Client: Which surface of the target does this binder cover?

Consultant: It covers a patch of aromatic side chains, bordered by charged ones, on the strands and loops of CsgE, a curli assembly and transport component from Salmonella typhi. However plausible they look, the structures and binding effects discussed here are computed, not measured.

Client: The target sequence is: NEVEVEVPGLLTDHTVSSIGHEFYRAFSDKWESEYTGNLTINERPSARWGSWITITVNQDVIFQTFLFPMKRDFEKTVVFALAQTEEALNRRQIDQTLLSTSDLARDEF

The starting minibinder, 72 residues long, is: SLSKKMKKRVEDFIDYAIEFRYQHDFSQEAFMEAAYLIFQLIDLIEDPESTEEEAKEAIKKLKKIMEKVKNQ

Folding the sequences together gives this model.
């Protein structure tokens, strides 16, 4: 591969409310990770306090947050979610590398 | 389910905790723990099988997290 192929990671939208879909859209527009697996963005809305957002990999919750119905903290919440999800994925990848290989040359093609 | 008085107490506490979240810097760990407890409290309000002891315990735990955040 002479050109570094951008293998797309999948972002799956399991949100249900309009503000939840806005969160998904904002997150996906700004998501620039090299992670190639599937991330699912999930929502459990409440009557008046906004929504519980979880971001999962293979049913493991790697990030979760509140998403309020008022938009004043919306952008900060998206930025925080992006940063924290990336950090959580990096830790997950390091752990998987340590468990699955004892040889730095595992990247053989 | 929770009594009307206890639901009001839980709702007021959730409102307070959310305001506290905006006024203080949480570590990632403290934020995740607090957010989980807020979600649990919301779930308890709506769950017909919830008990007042469950709600009181969750409030107690969330107060401890908020005290740690306030003092860091």
């Amino acid at each position: 591969n002479e050109v570094e192929v951008e293998v797309p990671g999948l972002l799956t939208d399991h949100t249900v409310s309009s503000i939840g879909h806005e969160f998904y859209r904002a997150f996906s527009d700004k998501w620039e990770s090299e992670y190639t697996g599937n991330l699912t963005i999930n929502e459990r809305p409440s009557a008046r306090w906004g929504s519980w957002i979880t971001i999962t990999v293979n049913q493991d919750v790697i990030f979760q947050t509140f998403l309020f119905p008022m938009k004043r903290d919306f952008e900060k919440t998206v930025v925080f979610a992006l940063a924290q999800t990336e950090e959580a994925l990096n830790r997950r990848q390091i752990d998987q590398t340590l468990l699955s290989t004892s040889d730095l040359a595992r990247d053989e093609f | 389910s929770l009594s009307k008085k206890m639901k009001k107490r839980v709702e007021d506490f959730i409102d307070y905790a959310i305001e506290f979240r905006y006024q203080h810097d949480f570590s990632q760990e403290a934020f995740m723990e607090a957010a989980y407890l807020i979600f649990q409290l919301i779930d308890l309000i709506e769950d017909p099988e919830s008990t007042e002891e469950e709600a009181k315990e969750a409030i107690k735990k969330l107060k401890k997290i908020m005290e740690k955040v306030k003092n860091q």

How do they fit together?

Consultant: The binder's first two helices form the interface. Its Glu11, Ile14, Ile18, Ile42 and Ile45 surround target Trp49, while its Ile38 meets target Phe66 and its Phe39 lies against target Arg44 and Trp52. Binder Asp15 hydrogen-bonds to target Trp49 and forms a salt bridge with target Arg48, and binder Asp43 pairs with target Arg44.

Client: What does Tyr22→Asp + Tyr36→Met do to the binder?

Consultant: The design ranks better than the start and becomes the running best. In helix 1, Tyr22 rests against target Asp73, whereas Asp22 touches target Met70 and makes a backbone hydrogen bond with target Arg72. In helix 2, Met36 settles against target Trp52, which Tyr36 only grazes. This design alone cannot say which change matters.

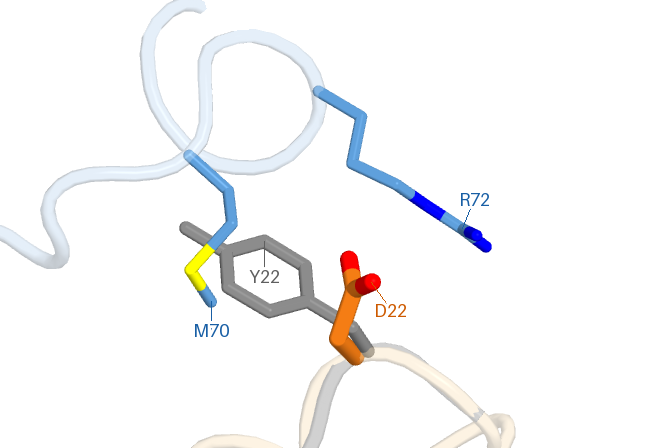
Tyr22→Asp near target Met70 and Arg72, with the old binder overlaid on the new pose, the old side chain gray, the new one orange and target residues blue. Each close-up shows one of several predicted models, with close polar atoms joined by dashes; only those that persist from model to model count as bonds in the text.

Client: And Phe39→Trp, in helix 2?

Consultant: It is predicted to stabilize the complex, so it stays. Tryptophan keeps the contacts with target Arg44 and Trp52 and also reaches target Phe66. Its larger ring system probably covers these strands more fully.

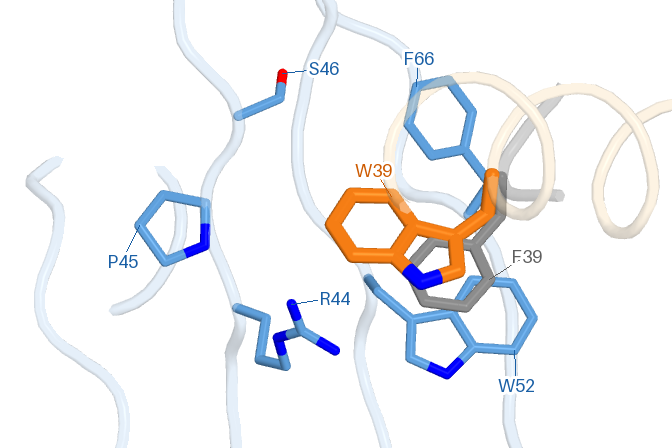
Phe39→Trp beside target Arg44, Trp52 and Phe66.

Client: What about Ile18→Leu, in helix 1?

Consultant: Computed binding is about the same, and Ile18 remains. Leucine still meets target Trp49 and Phe68, but both it and binder Asp22 lose target Met70. Gains elsewhere, including binder Ala35 against target Phe66, may offset that.

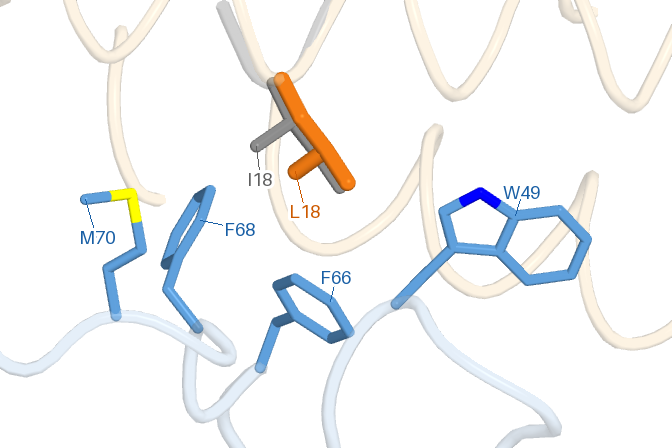
Ile18→Leu among target Trp49, Phe66, Phe68 and Met70.

Client: How does Ile14→Phe + Trp39→Ile fare?

Consultant: It ranks far worse and is dropped. In the running best, Ile14 touches target Trp49, and Trp39 spans target Arg44, Trp52 and Phe66. The new design cannot be placed reliably on the target. Phenylalanine may crowd its site, or isoleucine may leave the strands uncovered, but the effects cannot be separated.

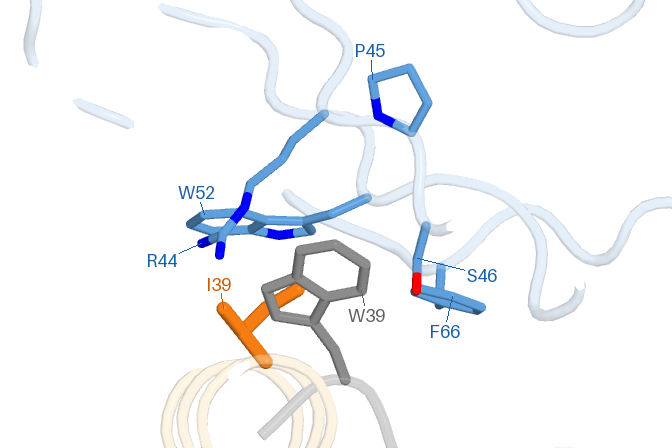
Trp39→Ile with target Arg44, Trp52 and Phe66.

Client: What happens with Met32→Gln, in helix 2?

Consultant: Computed binding goes up slightly, and the change is kept. Like methionine, glutamine lies against target Phe80, but it adds a hydrogen bond to target Thr65. An amide on a side chain of similar length seems to suit this partly polar spot.

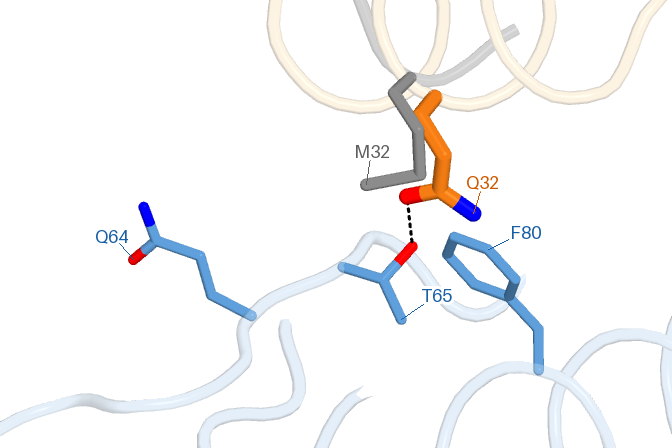
Met32→Gln near target Gln64, Thr65 and Phe80.

Client: And Asp15→Phe + Ile18→Phe?

Consultant: That design is far inferior by the score, so neither change is kept. No trustworthy arrangement of the complex emerges. Phenylalanine cannot reproduce Asp15's salt bridge to target Arg48 or its side-chain hydrogen bonding. A rigid ring may also be too bulky where Ile18 fits among target Trp49, Phe68, Pro69 and Met70. Either could be responsible.

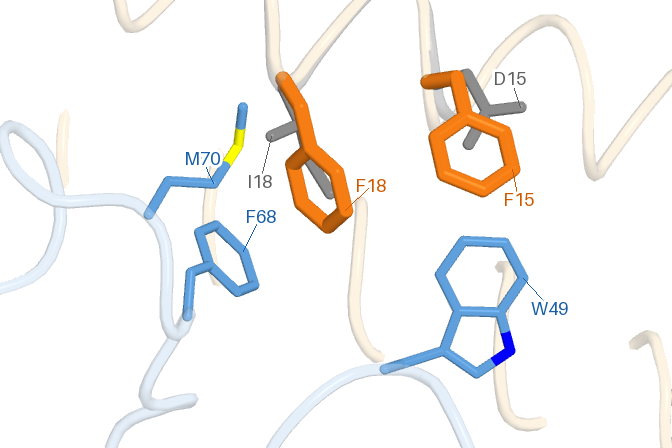
Asp15→Phe + Ile18→Phe near target Trp49, Phe68 and Met70, with the old binder overlaid on the new pose.

Client: What comes of Glu11→Arg + Asp43→Tyr?

Consultant: The pair is predicted to destabilize the complex, and the running best stands. In helix 1, Arg11 touches target Trp49 as glutamate does. In helix 2, Tyr43 only brushes target Arg44, giving up aspartate's salt bridge. Removing acids near the target's arginines is a plausible cost, though neither change appears alone.

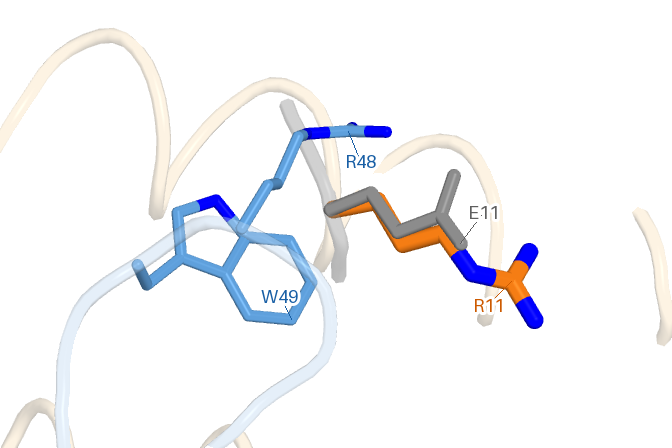
Glu11→Arg beside target Arg48 and Trp49.

Client: How about Ala35→Val, in helix 2?

Consultant: Computed binding goes down sharply, so valine is rejected. Alanine sits against target Phe66 and Phe68. Valine meets target Gln64, Thr65 and Phe66, and the binder shifts, its Ile18 losing target Pro69 and Met70. The branched side chain probably needs more room than this spot offers.

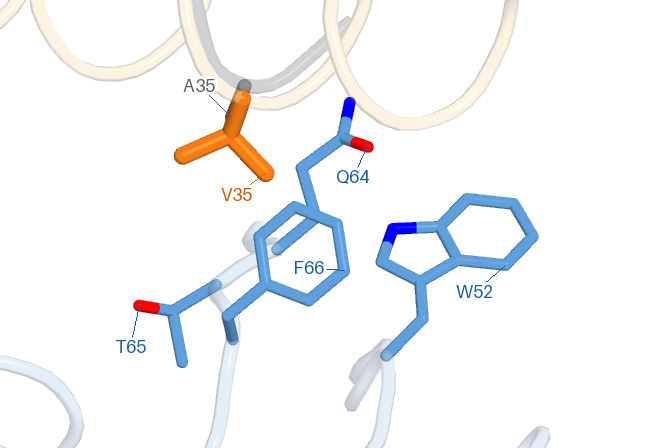
Ala35→Val near target Trp52, Gln64, Thr65 and Phe66, with the old binder overlaid on the new pose.

Client: What does Met36→Tyr, restoring the starting residue, do?

Consultant: It ranks about level, and Met36 stays. Tyrosine keeps contact with target Trp52 but not Gln64, and the salt bridge from binder Asp25 to target Arg72 disappears. This indifference suggests that Tyr22→Asp supplies most of the first design's gain, although the surrounding sequence now differs.

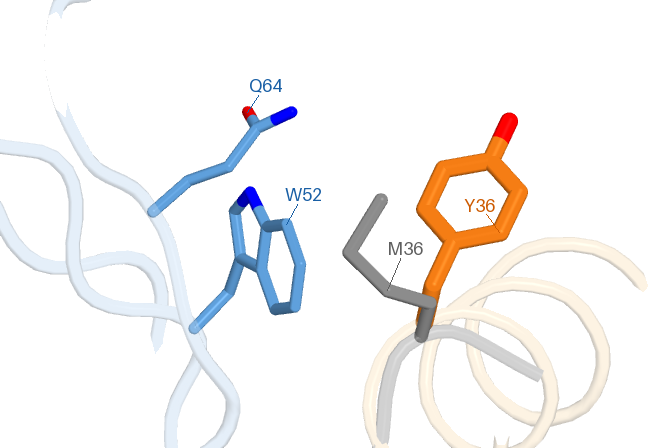
Met36→Tyr beside target Trp52 and Gln64.

Client: And Glu54→Gln, in helix 3?

Consultant: It is superior by the score and joins the running best. Neither residue has a persistent contact with the target, so the contacts do not explain the result.

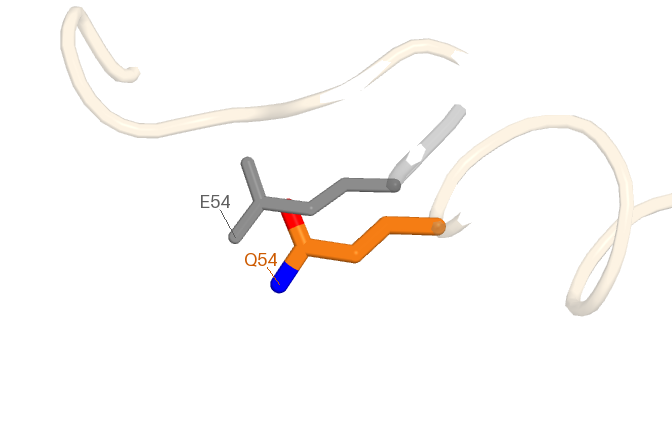
Glu54→Gln, with no target residue near enough to draw.

Client: What about Phe31→Leu, in helix 2?

Consultant: The design ranks worse, and Phe31 is retained. Its ring touches target Phe68, Asp73 and Lys76, while leucine misses the lysine. Neighbouring contacts rearrange too. A broad, flat ring probably fills this site more fully than a branched chain.

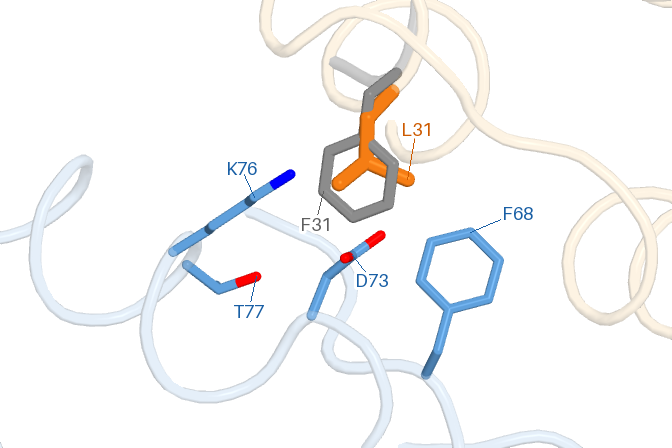
Phe31→Leu among target Phe68, Asp73, Lys76 and Thr77.

Client: How does Ile18→Leu + Ala35→Gly fare?

Consultant: Computed binding goes up by a large margin, and both changes carry forward. Leu18 keeps isoleucine's contacts with target Trp49, Phe68, Pro69 and Met70. Ala35 rests on target Phe68, whereas Gly35 only skims that ring and Phe66. Binder Trp39 gains target Ser51, while binder Glu46 loses a salt bridge to target Arg44.

Glycine usually costs helix stability, but here losing a methyl group may let the helix seat more comfortably, which fits valine's poor showing. Since leucine alone is neutral in an earlier design, the gain likely comes from glycine or from the combination.

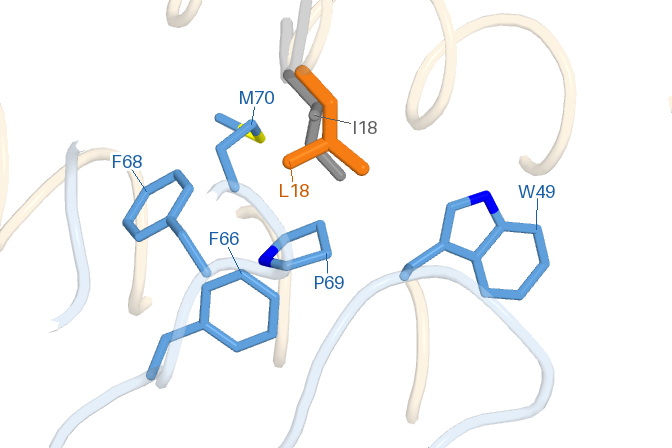
Ile18→Leu with target Trp49, Phe66, Phe68, Pro69 and Met70.

Client: What happens with Phe31→Leu + Gln32→His?

Consultant: Together they are predicted to destabilize the complex and are set aside. His32 preserves the hydrogen bond to target Thr65 and the contact with target Phe80. Leu31 has the same partners as phenylalanine, this time including target Lys76, while binder Leu18 and Asp22 lose target Met70. Leucine's earlier result makes it the suspect, perhaps through poorer fit rather than any particular missing contact.

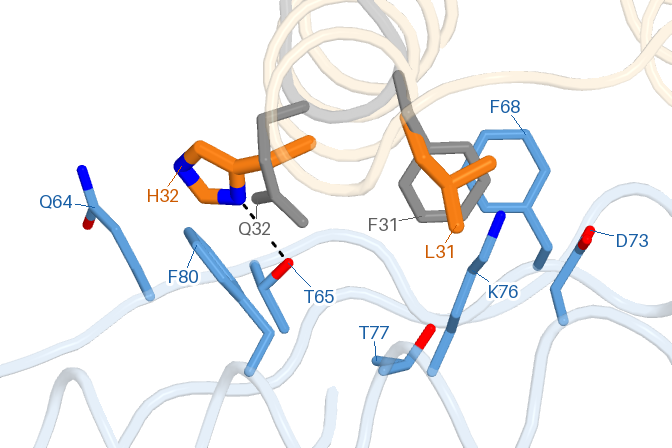
Phe31→Leu + Gln32→His near target Thr65, Phe68, Asp73, Lys76 and Phe80.

Client: And Arg21→Val, in helix 1?

Consultant: This ranks better and is adopted. Arginine forms a salt bridge with target Asp73, but also brings positive charge close to target Arg72 and Lys76. Valine keeps the packing against target Phe68 and Met70 without the charge. Backbone hydrogen bonds also appear from binder His24 to target Arg72 and from binder Phe26 to target Lys76. These and the relief of repulsion plausibly outweigh the lost bridge.

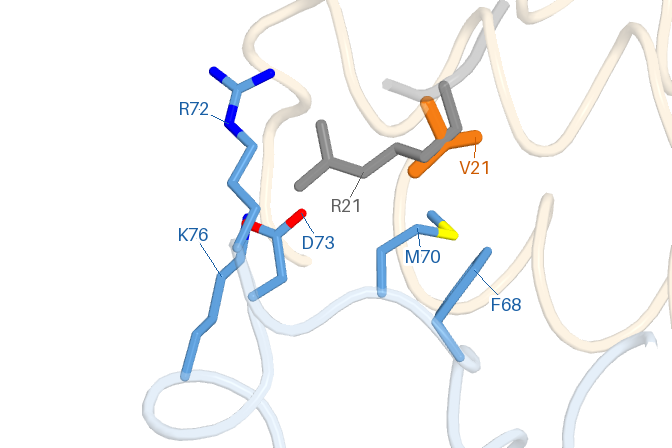
Arg21→Val among target Phe68, Met70, Arg72, Asp73 and Lys76.

Client: What about Phe26→Leu, in the loop after helix 1?

Consultant: Computed binding is essentially unchanged, so Phe26 stays. Both residues make the backbone hydrogen bond to target Lys76, which probably depends little on the side chain.

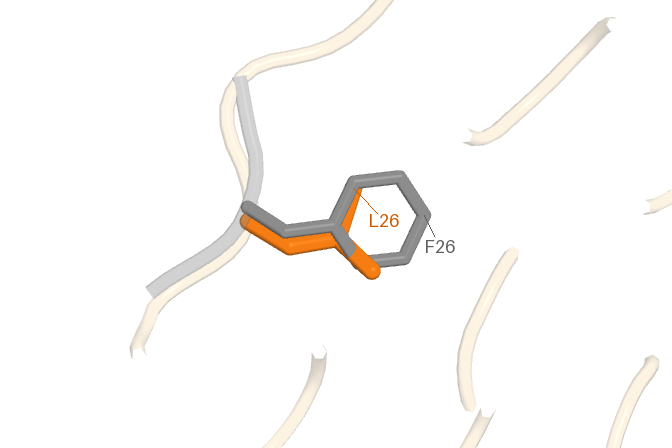
Phe26→Leu, with no target residue near enough to draw.

Client: Which design is best overall?

Consultant: The one carrying Ile18→Leu + Arg21→Val + Tyr22→Asp + Met32→Gln + Ala35→Gly + Tyr36→Met + Phe39→Trp + Glu54→Gln. It ranks far better than the start, and its interface is predicted with confidence. Its sequence is: SLSKKMKKRVEDFIDYALEFVDQHDFSQEAFQEAGMLIWQLIDLIEDPESTEEQAKEAIKKLKKIMEKVKNQ

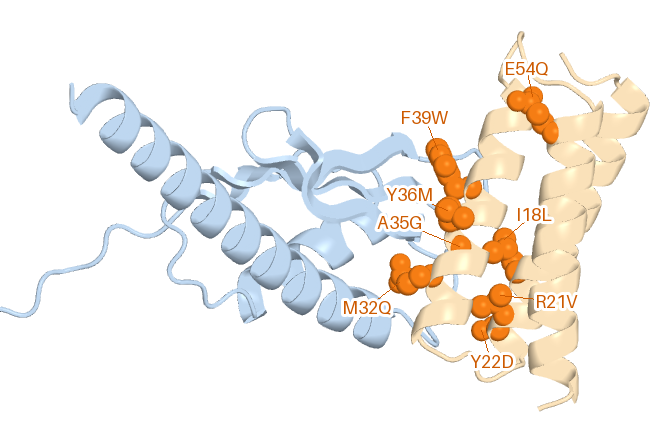
The whole final complex, with the target pale blue, the binder pale orange and side chains that differ from the start as orange spheres.

Client: So what does this target want from a binder?

Consultant: The predictions favor a hydrophobic centre, with aliphatic binder residues at 14, 18, 42 and 45 around target Trp49, and at 38 against target Phe66 and Phe68. They favor tryptophan at binder position 39 across target Arg44, Trp52 and Phe66, phenylalanine at 31, and very little bulk at 35, where glycine does best alongside Leu18.

Around the edge, they favor binder acids at 15 and 43 facing target Arg48 and Arg44, aspartate at 22 near target Arg72, a small nonpolar residue at 21 and, slightly, glutamine at 32 for target Thr65. Binder positions 26 and 36 tolerate the alternatives tried.

They disfavor valine at binder position 35, leucine at 31, and positive charge beside target Arg72 and Lys76. Less certainly, because those changes come in pairs, they also argue against crowding target Trp49 with aromatic rings, shrinking binder Trp39, or removing the acids that face the target's arginines.